User: An arginine on one of the target's helices has several binder side chains gathered around it. The target is a bacterial methylated-DNA-[protein]-cysteine S-methyltransferase DNA binding domain-containing protein.

Target sequence: MNNQEKIFQIVKRIPKGKVVTYKQIARISGIKSPRVIGNIIHKNKYPDSIPCHRVVKSDGTLATGYAFGGIKAQKKKLIDEGIKFVKNKIDLNIYQI

Starting 72-residue minibinder: MTEREHFDRATPEEQRVARRARRHQERLRREGVKSSGEYLLAAGFAIDEAGLTTPALQALAMAIHRRAVAER

Here is the predicted structure of the unmutated complex.
């Protein structure tokens, strides 16, 4: 599998109402470059089948590159799935897989 | 059924996939990962990497996951 296939297979398995960090994807995939992972995730063309909005930064904030409307759109999708934000951060103790 | 019993009934190809799943989970354990969900995600990824999906492999992957969570 190439890097895109690896990352998207992992992302497909993230359940609604949960998030995964870029660091977790790196650990599971064996891909060591966070930049490679971020670039691939932000090129996703199929948001309904590959839930890339569920991938967040390790500090609980959202990255700026979400392809389907940036941070505002990503936040709305996560809120619609039942995730709560406090001061633009997600409590990873609650919502991280 | 135990992980060992599932493994012994699996085909050689399914056993190879199970060994990969164990390696992923051993890496997570060495890194101190506590999340049961991350272990489950890693088990699913091992199946996806192989491109092989059988009921026996799914049952074996779940047994590996349960053991890994119990031992973490």
């Amino acid at each position: 599998m190439n890097n895109q296939e690896k990352i998207f297979q992992i992302v497909k398995r993230i359940p609604k109402g949960k998030v995964v960090t870029y660091k977790q994807i790196a650990r599971i995939s064996g891909i060591k470059s966070p930049r490679v992972i971020g670039n691939i995730i932000h090129k996703n063309k199929y948001p309904d089948s590959i839930p890339c909005h569920r991938v967040v930064k390790s500090d609980g904030t959202l990255a700026t590159g979400y392809a389907f409307g940036g941070i505002k759109a990503q936040k709305k999708k996560l809120i619609d799935e039942g995730i709560k934000f406090v001061k633009n951060k997600i409590d990873l103790n609650i919502y991280q897989i | 059924m135990t992980e060992r019993e599932h493994f012994d009934r699996a085909t050689p190809e399914e056993q190879r996939v199970a060994r990969r799943a164990r390696r992923h989970q051993e890496r997570l354990r060495r890194e101190g990962v506590k999340s049961s969900g991350e272990y489950l995600l890693a088990a699913g990824f091992a199946i996806d990497e192989a491109g092989l999906t059988t009921p026996a492999l799914q049952a074996l992957a779940m047994a590996i996951h349960r053991r890994a969570v119990a031992e973490r």

What holds that arginine?

Expert: Target Arg27 forms a salt bridge with binder Glu38 and rests against binder Leu28, Glu31 and Val33. Nearby, Leu41 and Phe45 on the binder's third helix cover target Ile28. Every structure and binding verdict here comes from computation, not experiment.

User: Is Leu28 to Tyr, Gly44 to Leu and Phe45 to Leu predicted to improve the binder?

Expert: No, it is a large predicted step backward, with no reliable binding pose. Shrinking Phe45, which spans target Lys6, Ile10, Ile28 and Ser29, may contribute, though no substitution is isolated.

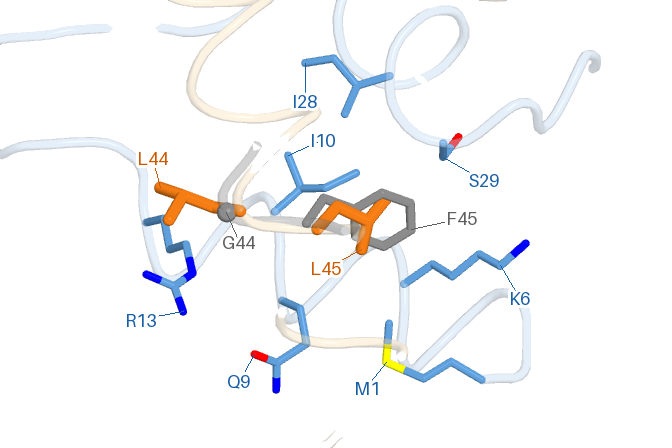
Phe45 to Leu and Gly44 to Leu near target Ile10, Arg13 and Ile28, with old side chains gray, new ones orange and target residues blue. Only one of the repeated predictions is pictured each time, with dashes for its possible hydrogen bonds; the discussion ignores those that don't recur across predictions.

User: How do binder Arg27 to Ile, Leu28 to Asp and Ser35 to Leu change affinity?

Expert: They are predicted to lower it sharply, leaving the pose uncertain. Binder Arg27 and Ser35 hydrogen-bond to the backbone of target Arg27 and Ile97 respectively, which hydrocarbon side chains cannot do.

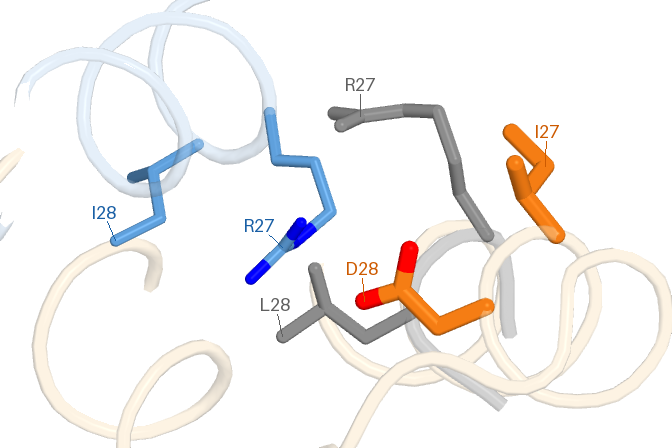
Binder Arg27 to Ile and Leu28 to Asp, overlaid on the earlier pose beside target Arg27 and Ile28.

User: Tell me if Ala21 to Ile, Gly44 to Arg and Ala46 to Val compromise binding.

Expert: They don't; predicted binding strengthens, and this mutant becomes the baseline for further substitutions. Arg44 lies against target Arg13 despite their like charges, while Ile21 and Val46 make no lasting target contact. Binder His24 gains packing and a backbone hydrogen bond with target Ile28, and Phe45 reaches target Met1. No single substitution can take the credit.

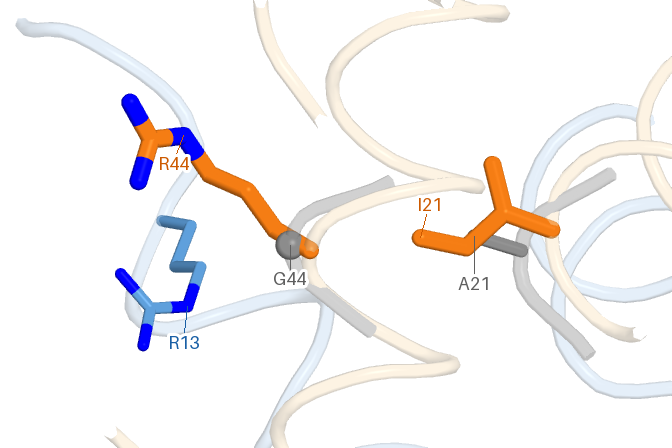
Gly44 to Arg and Ala21 to Ile, with target Arg13.

User: Give me a call on Glu31 to Gln with Glu38 to Asp: keep, cut or indifferent?

Expert: Cut; predicted binding worsens greatly. Asp38 retains the hydrogen bond to target Gln24 and the salt bridge, but loses packing against target Gln24 and Ile28, plausibly because it is one carbon shorter. Gln31 only grazes target Arg27, and binder Ser35 loses its hydrogen bond.

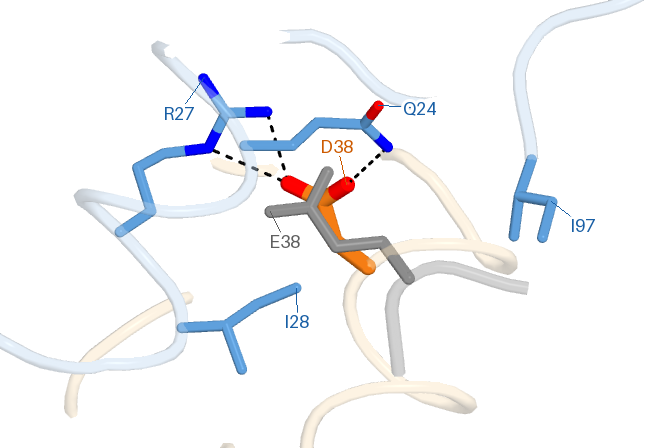
Glu38 to Asp beside target Gln24, Arg27 and Ile28.

User: Are Glu31 to Asp, Leu41 to Phe and Phe45 to Pro expected to beat the baseline?

Expert: No, the prediction is far worse, without a dependable pose. Proline may disrupt the third helix, and phenylalanine may crowd Leu41's place among target Arg13, Ile28 and Ile97.

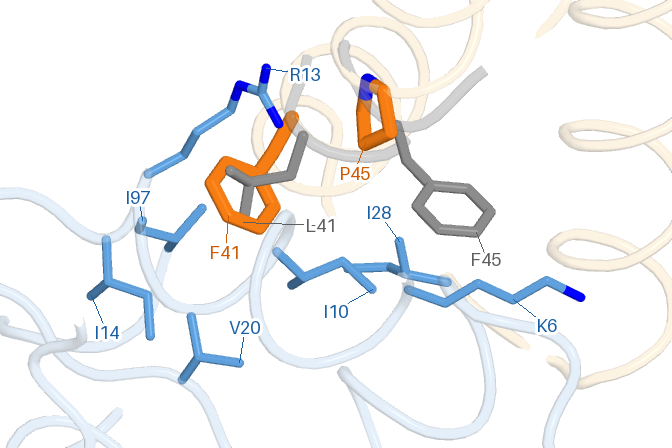
Leu41 to Phe and Phe45 to Pro near target Ile10, Arg13 and Ile28.

User: What do Glu31 to Tyr, Gly37 to Trp and Glu49 to Thr do to affinity?

Expert: Modelled affinity falls steeply. Gly37 only brushes target Ile97, whereas Trp37 lies against target Arg13, Pro15 and Ile97. Tyr31 and Thr49 keep their predecessors' partners, though Phe45 loses target Met1. These contacts don't explain so large a drop.

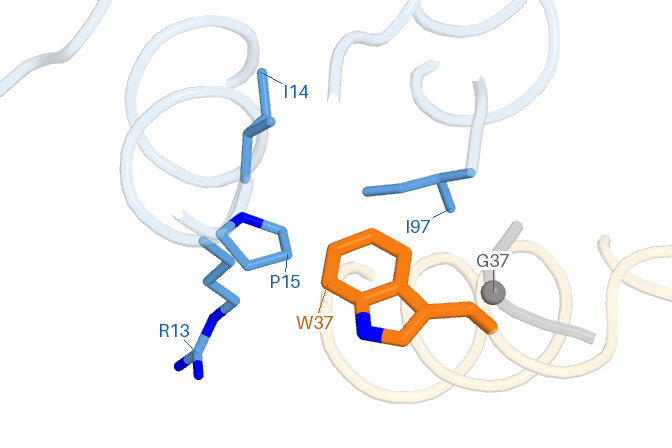
Gly37 to Trp beside target Arg13, Pro15 and Ile97.

User: Does Glu26 to Arg with Ala43 to Ser compromise binding?

Expert: No, predicted binding is about the same, and the baseline stays. Neither helical position steadily touches the target, before or after.

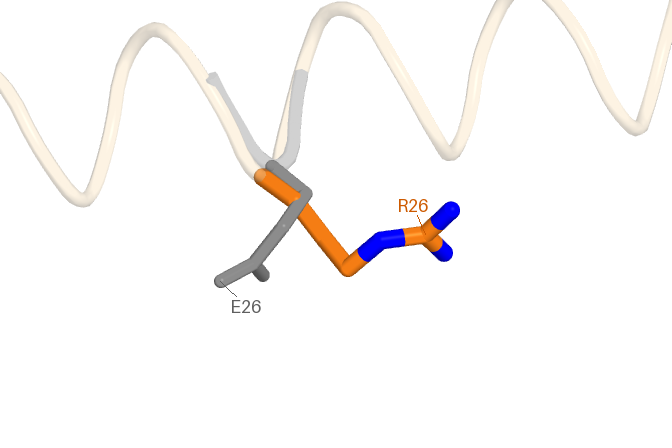
Glu26 to Arg, with no target residue close enough to draw.

User: Keep, cut or indifferent on Glu31 to Asp, Glu38 to Asp and Phe45 to Tyr?

Expert: Cut; computed binding is far worse, and no convincing pose emerges. Both acids around target Arg27 get shorter, and tyrosine's hydroxyl may suit target Ile10 and Ile28 poorly.

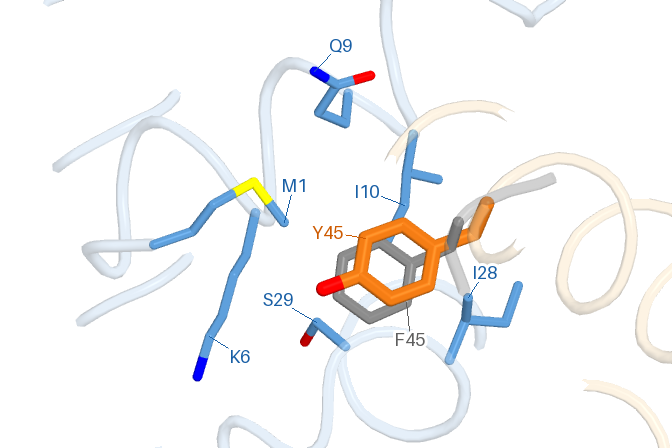
Phe45 to Tyr among target Lys6, Ile10 and Ile28.

User: Is Val33 to Ala with Glu38 to Asp a predicted improvement?

Expert: No, a large step backward. In the binder's loop, Ala33 scarcely reaches target Arg27. Asp38 again keeps its polar bonds but loses its packing, suggesting that charge alone is insufficient. Binder Glu31, Ala42 and Asp48 also lose packing.

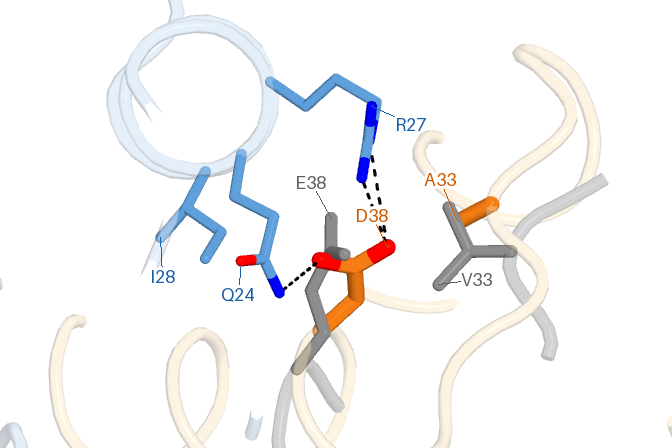
Glu38 to Asp and Val33 to Ala near target Gln24, Arg27 and Ile28.

User: How do Gly37 to Met, Glu38 to Asn and Asp48 to Trp change affinity?

Expert: They are expected to lower it greatly, and the pose is unresolved. The mutant removes the acids that pair with target Arg27 and Arg13, a likely cost.

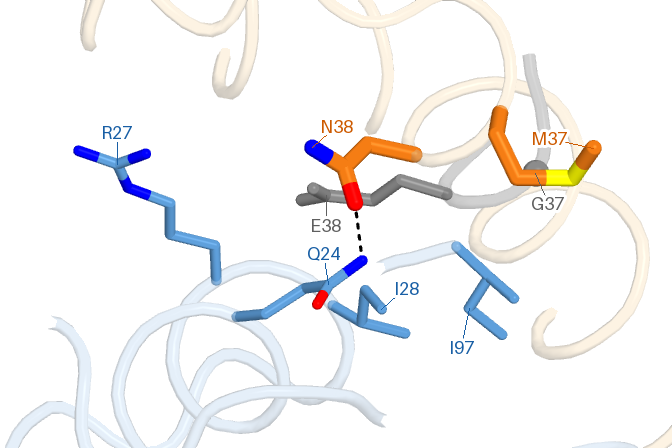
Glu38 to Asn and Gly37 to Met near target Gln24, Arg27 and Ile97.

User: Tell me if His6 to Leu with Gln25 to Met hurts binding.

Expert: It doesn't; modelled binding strengthens, making this the baseline. These positions, in the first and second helices, have no steady target contact either way, and binder His24 loses its packing against target Ile28. The contacts leave the gain unexplained.

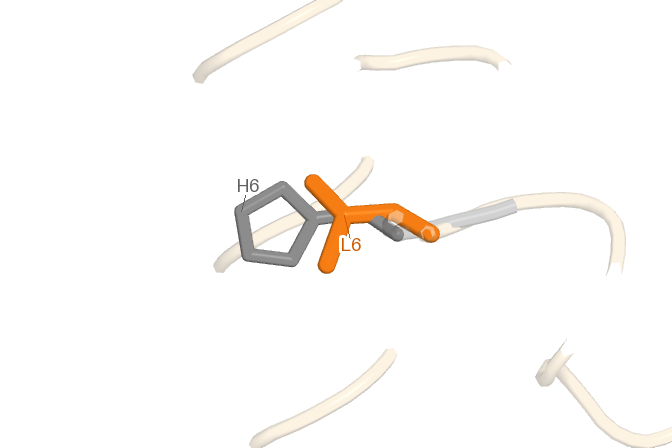
His6 to Leu, with no target residue close enough to draw.

User: What is your call on Gly37 to Pro with Glu38 to Pro?

Expert: Cut; predicted binding is much worse, with no trustworthy pose. Consecutive prolines may distort the third helix, and Glu38's charge is gone.

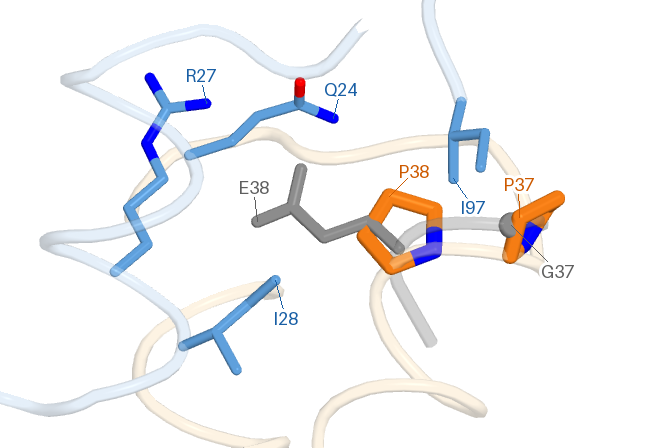
Gly37 to Pro and Glu38 to Pro near target Gln24, Arg27 and Ile97.

User: Would binder His24 to Glu with Leu41 to Tyr improve on the baseline?

Expert: No, it is a predicted step backward. Tyr41 hydrogen-bonds to the backbone of target Arg13 and touches target Ile97, but gives up target Ile10 and Ile28. Glu24 loses histidine's backbone bond to Ile28. Poorer coverage of that isoleucine may outweigh the new bond.

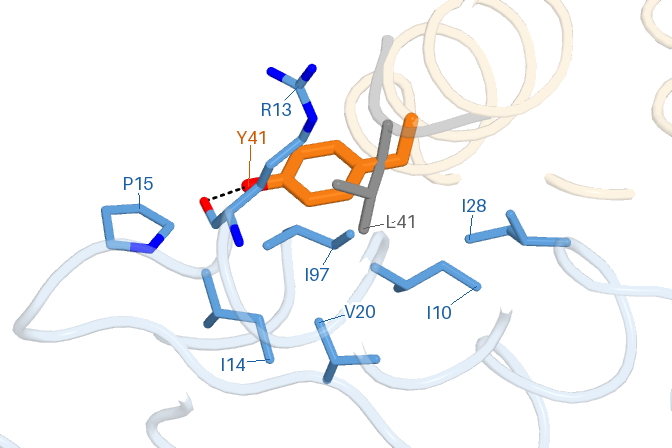
Leu41 to Tyr among target Ile10, Arg13, Ile28 and Ile97.

User: How does affinity respond to binder His24 to Gln, Glu26 to Ala and Arg44 to Met?

Expert: It is predicted to rise, and this mutant becomes the baseline. Met44 still lies against target Arg13, but without a like charge. That relief may outweigh losing His24's hydrogen bond and a salt bridge from binder Glu49 to target Lys6, though the substitutions aren't separated. Binder Gln24 and Ala26 make no steady target contact.

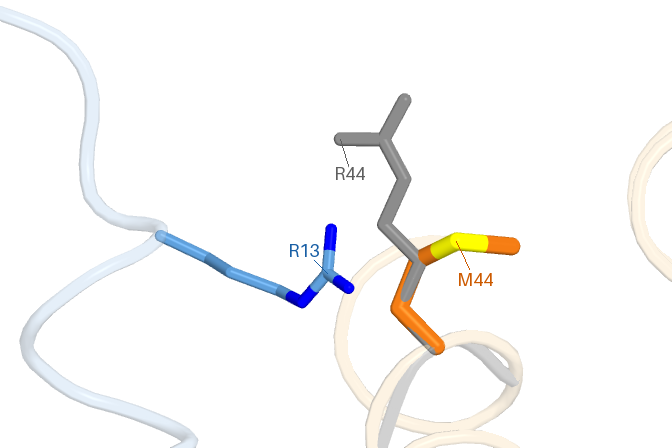
Arg44 to Met beside target Arg13.

User: Do Val33 to Glu, Phe45 to Gln and Asp48 to Gln compromise binding?

Expert: Yes, predicted binding suffers badly, with no settled pose. Two hydrophobic contact residues turn polar, and the acid facing target Arg13 disappears. Any of these could contribute.

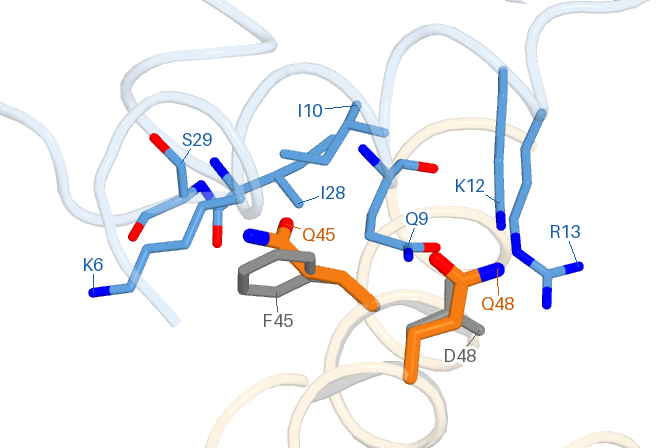
Phe45 to Gln and Asp48 to Gln, overlaid on the earlier pose near target Gln9, Ile10 and Arg13.

User: Keep, cut or indifferent on binder Arg27 to Phe with Phe45 to His?

Expert: Indifferent; computed binding is roughly flat, so the baseline stays. Phe27 rests against target Arg27 instead of bonding to its backbone. His45 keeps target Lys6, Ile10 and Ile28 while losing Met1 and Ser29, suggesting that another flat ring can serve here.

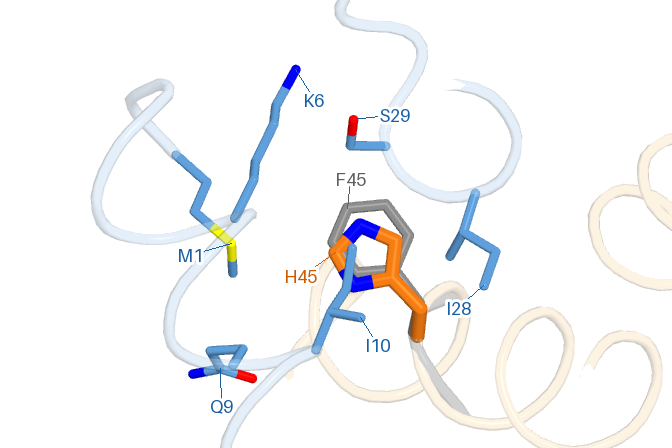
Phe45 to His among target Lys6, Ile10 and Ile28.

User: Which design comes out best?

Expert: The one carrying His6 to Leu, Ala21 to Ile, His24 to Gln, Gln25 to Met, Glu26 to Ala, Gly44 to Met and Ala46 to Val. It is predicted to bind far better than the start, with a confidently modelled interface.

Final sequence: MTERELFDRATPEEQRVARRIRRQMARLRREGVKSSGEYLLAAMFVIDEAGLTTPALQALAMAIHRRAVAER

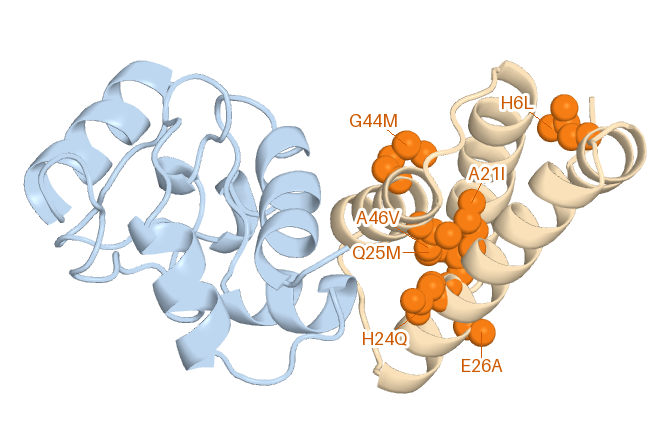
The final complex, with the target pale blue, the binder pale orange and side chains that differ from the start as orange spheres.

User: What does this target want from a binder?

Expert: The predictions favor a helix with a hydrophobic middle flanked by acids. Binder Leu41, Ala42 and a ring at 45 cover target Ile28 and its surroundings, while Glu38 and Asp48 pair with target Arg27 and Arg13. Binder Leu28, Glu31 and Val33 enclose target Arg27, Ser35 bonds to the target's backbone, and uncharged Met44 appears to suit target Arg13.

They disfavor shortening or neutralizing Glu38, prolines in the third helix, and bulky residues at 37 or aromatics at 41, although each warning comes from combined substitutions. The favored mutants keep the central contact residues and add hydrophobic side chains beside or away from the interface.